# Substitutions in an antibody Fv modelled against pyocin activator protein PrtN

The starting design is an antibody Fv that sits across a helix and a neighbouring loop of pyocin activator protein PrtN. Nothing here comes from an experiment: all structures and effects on binding are computed.

Target sequence: MNAEFMLLAIYNSPVLTLEQVCHIVGVAKDTAYVQRSNGTFPIPMSGKPLRADVRDVALYMDKTRASAT

Starting design: VH: QVQLVESGGGVVRPGRSLRLSCAASGFTVGKALMNWVRQAPGKGLEWVAYIYYDTGSKYYRDSVKGRFTISRDDSKNTLYLQMNSLRTEDTAVYYCARESFLKTKRGSYGEVIDVWGLGTTVTVSS VL: DIVMTQSPLSLSVTPGEPASISCRSSQSLVDDDGVNTLDWYLQKPGHSPQLLIYLASDRFSGVPDRFSGSGSGTEYTLKISRVEAEDVGVYYCMQNVRDPLTFGQGTKLEIK

A model of the two together, with the target as the first chain:
């Protein structure tokens, strides 16, 4: 089961909020705003309201898992 | 010292194309949420399009979707608006505008259009 | 689309007197963080718009303290405590919480 399918099953949405993404990345929301403003936030987000595509979040999760092993 | 300068406006017949440019100085266009906003003669402000720096995702008002393309060239620090199939209702002054993360006194953040360009005039008439 | 409705659409003020402009939205402008995402712009004659008040009540850098903003949810107000000749122009409210971004119709402020 890949991360994308797991995220869809958990969140029942093709997009995640900043709060949900912050929980996955492990940062406070204020930290995420600073990181986005300086281009260092690890997950791309866009739109109004601001959302992340689950495919991008899944890619982050896969990269993080690979680096840890 | 942040400045936005638009160019490329002109007078064209309906159905023709124009490409607007917006030269930025004092900041990196590829790190900001950039907008085009237009104003028809004697009318109010109307948002046209924006492009995100994170994803490069592009969003358009319905009336221009499929005809206009927002883009940027990070090497030239320049924002573009390619306008195809122009109509008389597209006649306006076109502004480029930057959004910044601004902090409230209470410590919250918001993305806010804080810098506007000088504008470039597009006239579509037969 | 969120419809932004300004009142009045035109305002004629004696110099030194106060002015008040209201903006109402068809939907709440509160974002995911509980922030009122309503911004105010002034377009002086012959110029591009300039930011005055952001996120309902915060004054942008260089904006005189005679300008103030208030409101929440769907109702917002811009106040000028003492109108000066340089305040002439068209005032716009704008929402930036939901695509497409939308502006009010504008309020033209003139000196009597």
């Amino acid at each position: 089961m890949n991360a994308e399918f797991m995220l869809l099953a958990i969140y029942n949405s093709p997009v995640l909020t900043l709060e949900q993404v912050c929980h996955i990345v492990g940062v406070a929301k204020d930290t995420a705003y600073v990181q986005r403003s300086n281009g260092t936030f690890p997950i791309p987000m866009s739109g109004k309201p601001l959302r992340a595509d689950v495919r991008d979040v899944a890619l982050y999760m896969d990269k993080t898992r690979a680096s840890a092993t | 010292q942040v400045q936005l300068v638009e160019s490329g406006g002109g007078v064209v017949r309906p159905g023709r194309s124009l490409r607007l440019s917006c030269a930025a100085s004092g900041f990196t266009v590829g790190k900001a949420l950039m907008n085009w906003v237009r104003q028809a003669p004697g009318k109010g402000l109307e948002w046209v399009a924006y492009i995100y720096y994170d994803t490069g995702s592009k969003y358009y008002r319905d009336s221009v979707k499929g005809r206009f393309t927002i883009s940027r060239d990070d090497s030239k620090n320049t924002l573009y608006l390619q306008m195809n199939s122009l109509r008389t209702e597209d006649t306006a002054v076109y502004y480029c505008a930057r959004e910044s993360f601004l902090k409230t006194k209470r410590g919250s953040y918001g993305e806010v259009i804080d810098v506007w360009g000088l504008g470039t005039t597009v006239t579509v008439s037969s | 689309d969120i419809v932004m409705t300004q009142s009045p659409l035109s305002l004629s003020v004696t110099p030194g007197e106060p002015a008040s402009i209201s903006c109402r939205s068809s939907q709440s402008l509160v974002d995911d963080d509980g922030v009122n995402t309503l911004d105010w712009y002034l377009q002086k004659p012959g110029h591009s718009p300039q930011l005055l008040i952001y996120l309902a009540s915060d004054r942008f850098s260089g904006v005189p303290d005679r300008f103030s903003g208030s409101g929440s949810g769907t109702e917002y107000t811009l106040k000028i405590s003492r109108v000066e000749a340089e305040d002439v122009g068209v005032y716009y409210c704008m929402q930036n919480v939901r695509d497409p971004l939308t502006f009010g119709q504008g309020t033209k402020l003139e000196i009597k």

Binder residues carry H: (heavy chain) or L: (light chain), and unprefixed residues belong to the target. Numbering is sequential along each chain, not by an antibody scheme.

CDR-H2 lies along the target loop from Pro44 to Leu50, while CDR-H3 covers Tyr33, Arg36 and Ser37 on the helix. Lys48 forms a salt bridge with H:Glu99 and is surrounded by H:Tyr50, L:Asn96, L:Asp99 and L:Leu101. In CDR-L1, L:Asp32 pairs with Arg51 and L:Asp33 with Lys29. Each step modifies the incumbent, the best design so far, and is compared with it.

## Step 1

H:Tyr50 to Phe removes the hydroxyl from a ring lying against Lys48, and H:Gly107 to Asn adds a side chain at a CDR-H3 position with no persistent target contact. The variant ranks lower and is dropped. H:Phe50 still meets Lys48 and H:Asn107 grazes Asp30, but L:Asp99 loses its packing and one hydrogen bond with Lys48. Losing either the hydroxyl or glycine's backbone freedom could be responsible.

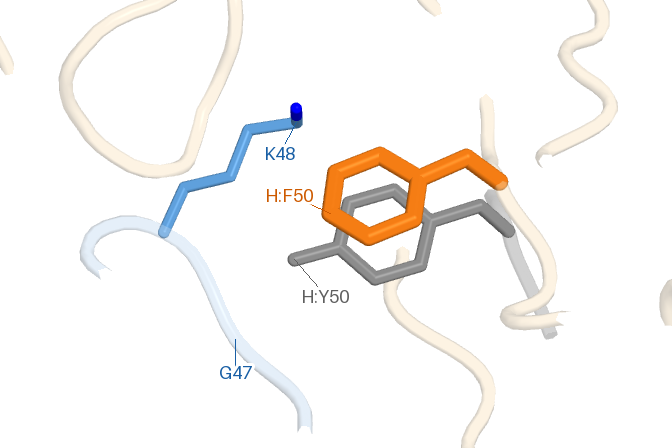
H:Tyr50 to Phe beside Gly47 and Lys48, with the old side chain gray, the new one orange and target residues blue. Throughout, dashed lines are the polar contacts of just the one model drawn; the discussion ignores those that don't recur across predictions.

## Step 2

H:Ser57 to Asp replaces a CDR-H2 hydroxyl that hydrogen-bonds to Ser46. Predicted binding is essentially unchanged, and the incumbent stays. The aspartate keeps the bond and also packs against Ser46, while H:Thr55 reaches Met45. The cost of desolvating a carboxylate may offset the added contact.

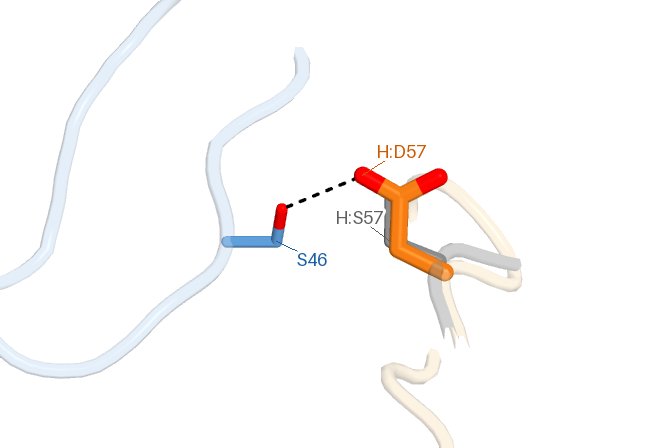
H:Ser57 to Asp next to Ser46.

## Step 3

H:Tyr52 to Ala removes a ring that covers Ser46, Gly47 and Leu50 and hydrogen-bonds to the Gly47 backbone. H:Phe101 to Tyr extends the ring resting on Tyr33, Arg36 and Ser37. The pair ranks level with the incumbent and is not kept. H:Ala52 only brushes Ser46, and the bridge from L:Asp32 to Arg51 disappears. New hydrogen bonds may compensate: H:Tyr101 to Arg36, and H:Tyr59 to Ser46 and the Gly47 backbone.

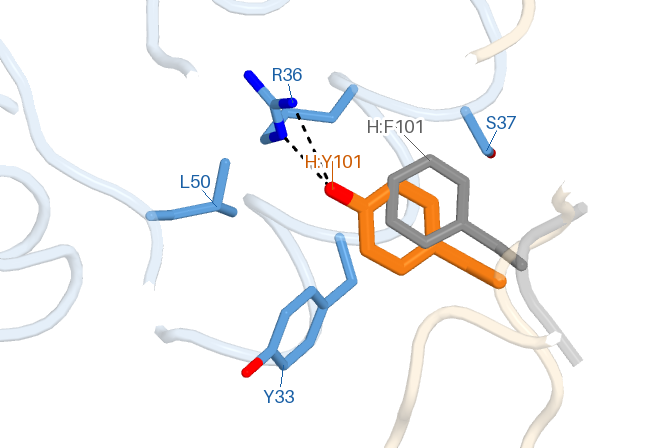
H:Phe101 to Tyr with Tyr33, Arg36, Ser37 and Leu50.

## Step 4

H:Asp54 to Trp replaces a residue that forms a salt bridge with Arg36 and touches Pro44. L:Asp99 to Trp replaces one that packs against Lys48 and hydrogen-bonds to its backbone. Together they are predicted to impair binding severely and are discarded. The model finds no reliable placement for the variant, so contacts cannot explain the result, although crowding by an indole is plausible.

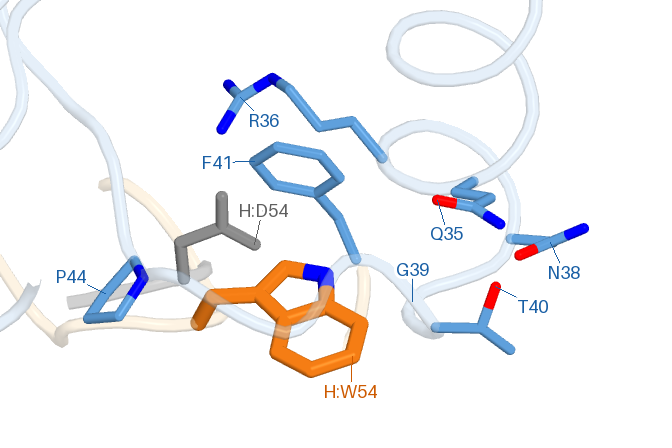
H:Asp54 to Trp, laid onto the incumbent's pose, near Arg36, Gly39 and Pro44.

## Step 5

H:Tyr53 to Pro alters a CDR-H2 residue that grazes Arg36, and L:Asp99 to Asn neutralizes a CDR-L3 partner of Lys48. The ranking hardly moves, so neither is retained. The proline makes no lasting contact and the asparagine only skims Lys48. A new salt bridge between H:Glu111 and Arg36 may balance these losses.

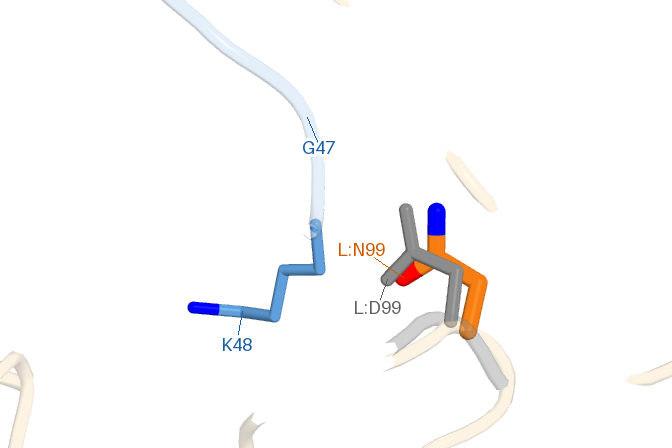
L:Asp99 to Asn beside Gly47 and Lys48.

## Step 6

L:Asp99 to Thr, made alone, puts a neutral, branched side chain where the aspartate meets Lys48. It is expected neither to help nor to hurt, and the incumbent stands. Of this residue's contacts, only the backbone-to-backbone hydrogen bond with Lys48 survives, while elsewhere H:Thr55 gains Met45. The carboxylate appears to contribute little.

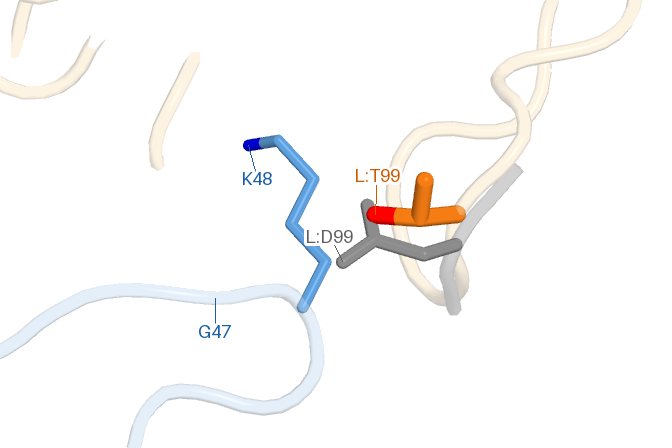
L:Asp99 to Thr beside Gly47 and Lys48.

## Step 7

H:Tyr109 to Phe, on a CDR-H3 ring touching Tyr33, accompanies L:Asp99 to Trp at the Lys48 contact. The complex is predicted to be about as stable as before, and the pair is set aside. H:Phe109 spreads over Asp30, Tyr33 and Val34, and L:Trp99 lies against Lys48 without hydrogen bonds. Other heavy-chain contacts form at Gly39 and Met45, perhaps offsetting those lost at Gly47, Lys48 and Leu50. Tolerance of L:Trp99 here suggests that step 4 reflects H:Trp54 or that particular combination.

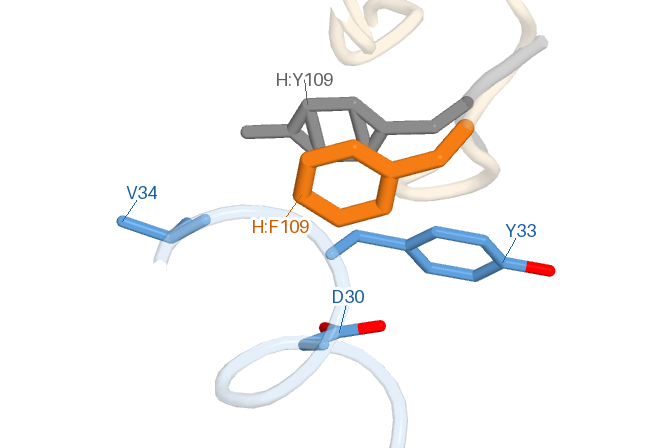
H:Tyr109 to Phe with Asp30, Tyr33 and Val34.

## Step 8

H:Tyr50 to Trp enlarges the ring beside Lys48, and H:Tyr52 to Arg replaces the ring on Ser46, Gly47 and Leu50. This variant is expected to be a weaker binder and is dropped. No dependable pose emerges. Added bulk or a positive charge near Lys48 might be unfavorable, but the two cannot be separated.

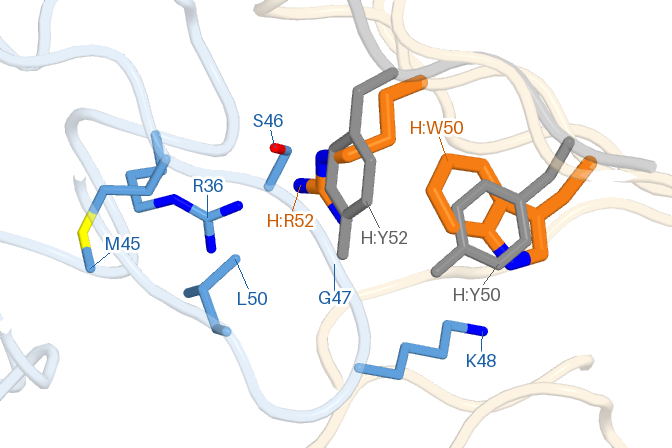
H:Tyr52 to Arg and H:Tyr50 to Trp with Arg36, Met45 through Lys48, and Leu50.

## Step 9

H:Tyr52 to Ile replaces the same loop-covering ring, while H:Tyr59 to Phe removes the hydroxyl from a CDR-H2 ring on Gly47. The design ranks far lower, leaving the incumbent in place. Its pose is too uncertain to give contacts. One possibility is that H:Phe59 cannot supply the replacement hydrogen bonds that H:Tyr59 makes when H:Tyr52 is lost in step 3.

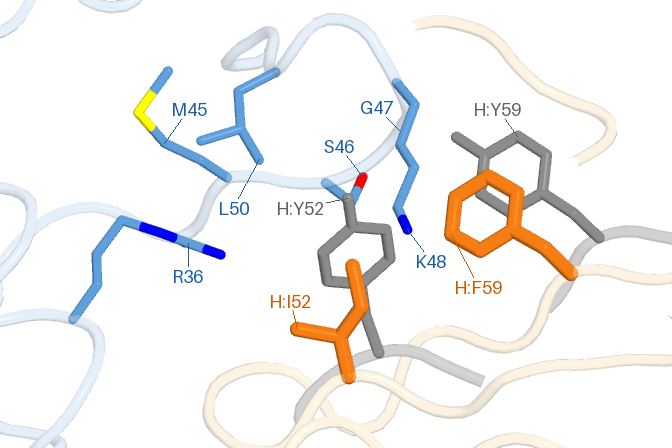
H:Tyr52 to Ile and H:Tyr59 to Phe around Ser46, Gly47, Lys48 and Leu50.

## Step 10

H:Asp54 to Leu removes the carboxylate beside Arg36 and Pro44, and H:Tyr59 to Phe again alters the ring on Gly47. Little change in binding is predicted, and neither is adopted. The leucine rests on Gly39, and H:Phe59 keeps its Gly47 contact. The salt bridge thus seems replaceable, and the H:Tyr59 hydroxyl dispensable while H:Tyr52 is present.

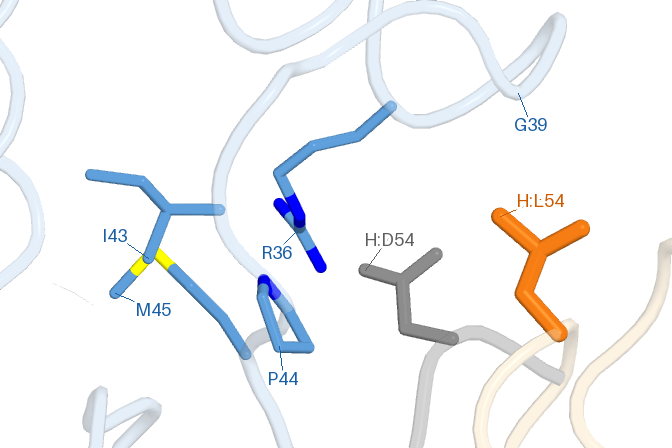
H:Asp54 to Leu near Arg36, Gly39 and Pro44.

## Step 11

H:Tyr52 to Asp shortens and charges the residue spanning Ser46, Gly47 and Leu50, and L:Leu101 to Trp enlarges a CDR-L3 residue touching Lys48. The combination is predicted to destabilize the complex and is discarded. H:Asp52 reaches only Ser46, and L:Trp101 contacts Lys48 while H:Tyr50 no longer does. H:Tyr59 gains a hydrogen bond to Ser46 and H:Tyr109 meets Asp30, but reduced loop coverage or crowding around Lys48 may outweigh these additions.

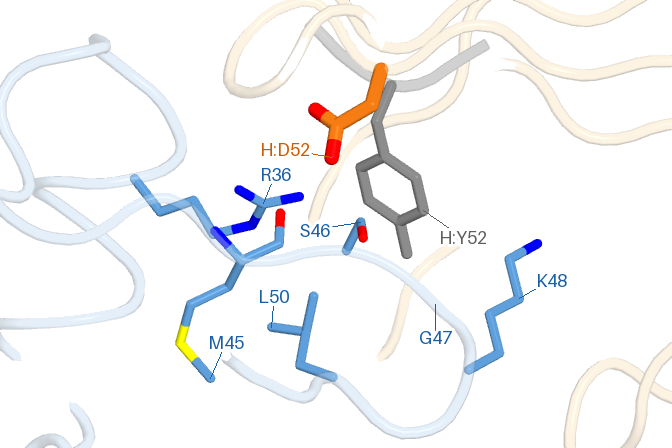
H:Tyr52 to Asp with Arg36, Met45 through Lys48, and Leu50.

## Step 12

H:Tyr53 to Gln changes a marginal contact with Arg36, and H:Ser57 to Thr adds a methyl to the residue bonded to Ser46. The variant ranks alongside the incumbent, which is retained. Glutamine likewise just grazes Arg36 and threonine preserves the hydrogen bond, which probably explains the similar result.

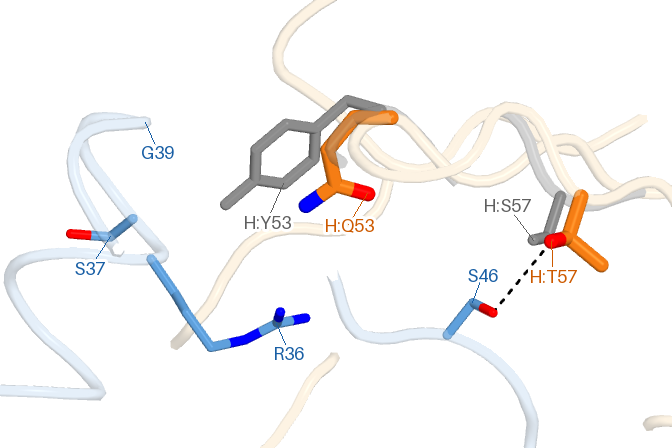
H:Ser57 to Thr and H:Tyr53 to Gln with Arg36, Ser37, Gly39 and Ser46.

## Step 13

H:Asp54 to Tyr replaces the partner of Arg36 and Pro44, and H:Tyr109 to Trp enlarges the ring on Tyr33. The pair is predicted to improve binding, and this variant becomes the incumbent. H:Tyr54 lies on Gly39 and hydrogen-bonds to its backbone. H:Trp109 keeps the Tyr33 contact and adds a hydrogen bond to Asp30, while H:Glu111 takes over the salt bridge with Arg36.

Glycine leaves its backbone accessible to a flat ring, and an indole NH suits a carboxylate, so either substitution could contribute. Ring size alone is an unlikely explanation, given the result with H:Trp54 in step 4.

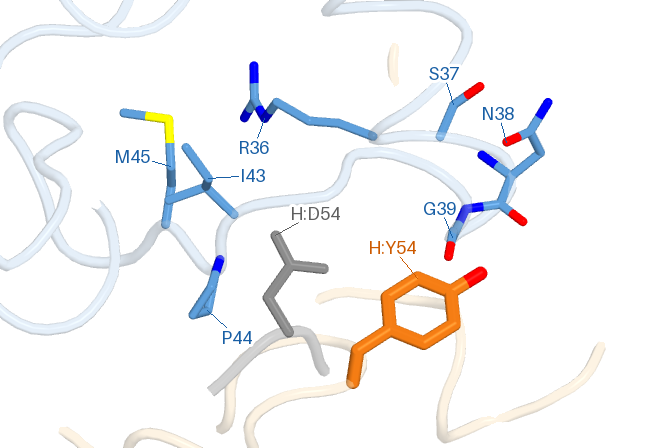
H:Asp54 to Tyr near Arg36 through Gly39 and Pro44.

## Step 14

H:Tyr50 to Ala removes the ring beside Lys48 from the new incumbent. Expected binding strength stays about the same, and the tyrosine is kept. The alanine has no persistent target contact, and H:Tyr52 loses touch with Leu50. The other partners of Lys48 apparently suffice, which also makes the missing hydroxyl a less convincing explanation for step 1.

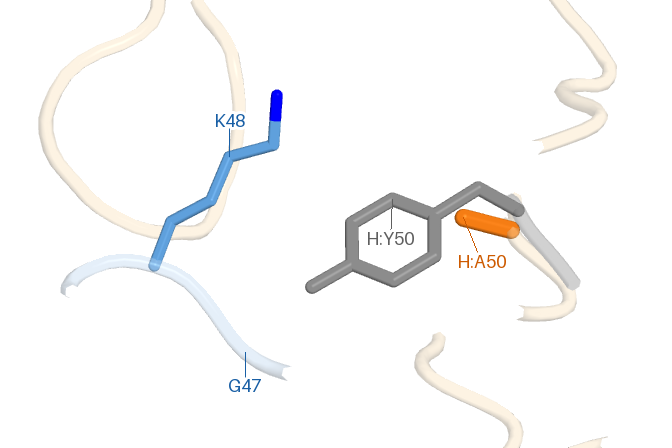
H:Tyr50 to Ala beside Gly47 and Lys48.

## Step 15

L:Asp99 to Asn, now made alone, removes the charge from the residue that packs against and hydrogen-bonds to Lys48. The substitution is predicted to be neutral and is not carried forward. As with threonine, only the bond between the two backbones remains, again suggesting that this side chain matters little.

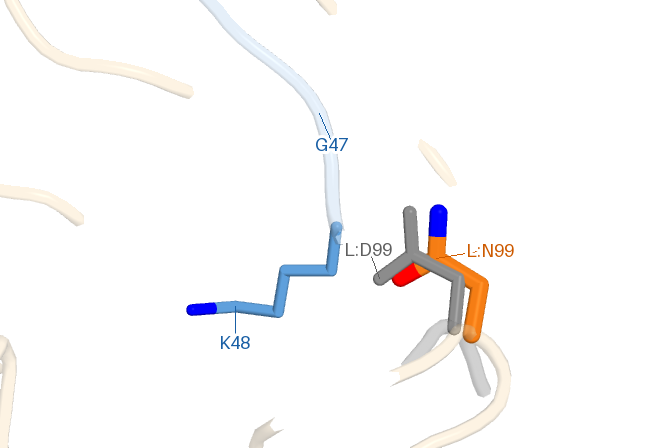
L:Asp99 to Asn with Gly47 and Lys48.

## Step 16

H:Phe101 to Ile exchanges the ring on Tyr33, Arg36 and Ser37 for a smaller, branched side chain. The variant ranks higher and replaces the incumbent. Isoleucine keeps Arg36 and Ser37 but gives up Tyr33, while H:Trp109 gains Val34 and H:Glu111 forms a salt bridge with Lys48. The smaller residue may let CDR-H3 settle more closely against the target.

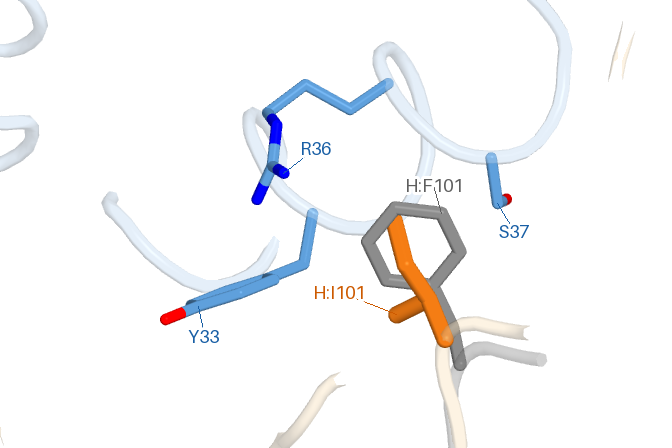
H:Phe101 to Ile with Tyr33, Arg36 and Ser37.

## Step 17

H:Tyr52 to Trp enlarges the ring that covers Ser46, Gly47 and Leu50 and bonds to the Gly47 backbone. H:Ser57 to Asp alters the hydrogen-bond partner of Ser46. The result is expected to be a stronger binder, and both are kept.

H:Trp52 extends its packing to Lys48 and hydrogen-bonds to the Met45 backbone instead. H:Asp57 bonds to and packs against Ser46, which also gains a hydrogen bond with H:Tyr59. H:Tyr54 picks up Asn38 but loses its bond to Gly39, and H:Glu111 releases Lys48. Broader loop coverage by the indole is a plausible cause, since H:Asp57 alone changes little in step 2, but neither substitution is isolated in this background.

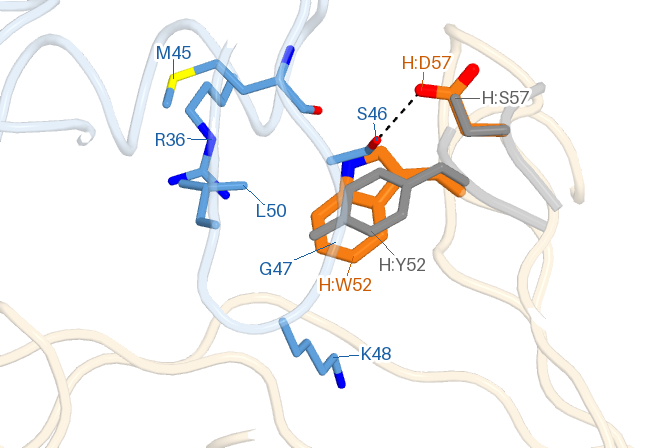
H:Tyr52 to Trp and H:Ser57 to Asp with Arg36, Met45 through Lys48, and Leu50.

## The final design and what the predictions favor

The best design comes from step 17. It ranks far higher than the start and has a confidently modelled interface, with H:Trp52, H:Tyr54, H:Asp57, H:Ile101 and H:Trp109 as its new residues.

Final design: VH: QVQLVESGGGVVRPGRSLRLSCAASGFTVGKALMNWVRQAPGKGLEWVAYIWYYTGDKYYRDSVKGRFTISRDDSKNTLYLQMNSLRTEDTAVYYCARESILKTKRGSWGEVIDVWGLGTTVTVSS VL: DIVMTQSPLSLSVTPGEPASISCRSSQSLVDDDGVNTLDWYLQKPGHSPQLLIYLASDRFSGVPDRFSGSGSGTEYTLKISRVEAEDVGVYYCMQNVRDPLTFGQGTKLEIK

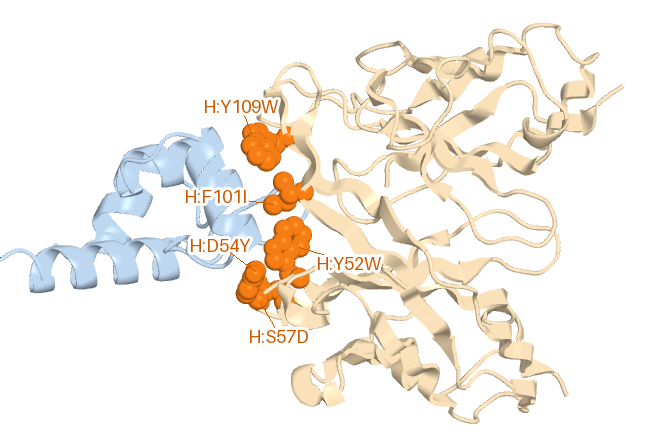
The final complex, with the target pale blue, the binder pale orange and side chains that differ from the start as orange spheres.

The predictions favor aromatic side chains that both pack and donate a hydrogen bond: H:Trp52 along the target loop, H:Trp109 across Asp30, Tyr33 and Val34, and H:Tyr54 over Asn38 and Gly39, where it finally bonds to the Ser37 backbone. Each arrives in a paired substitution, so their individual shares are uncertain. The one isolated gain is the compact, hydrophobic H:Ile101 against Arg36 and Ser37.

Around these positions, the favored design meets basic target residues with carboxylates: H:Glu99 at Lys48, H:Glu111 at Arg36, L:Asp32 at Arg51 and L:Asp33 at Lys29, although none of these is varied. Ser46 accepts serine, threonine or aspartate at H:57. The side chains of H:Tyr53 and L:Asp99 appear less important, and H:Tyr50 can shrink to alanine.

The predictions disfavor arginine, isoleucine or aspartate at H:52, tryptophan at H:50, H:54 or L:101, and H:Phe50 together with H:Asn107. Each of these cautions rests on a double substitution and applies most firmly to the combination modelled.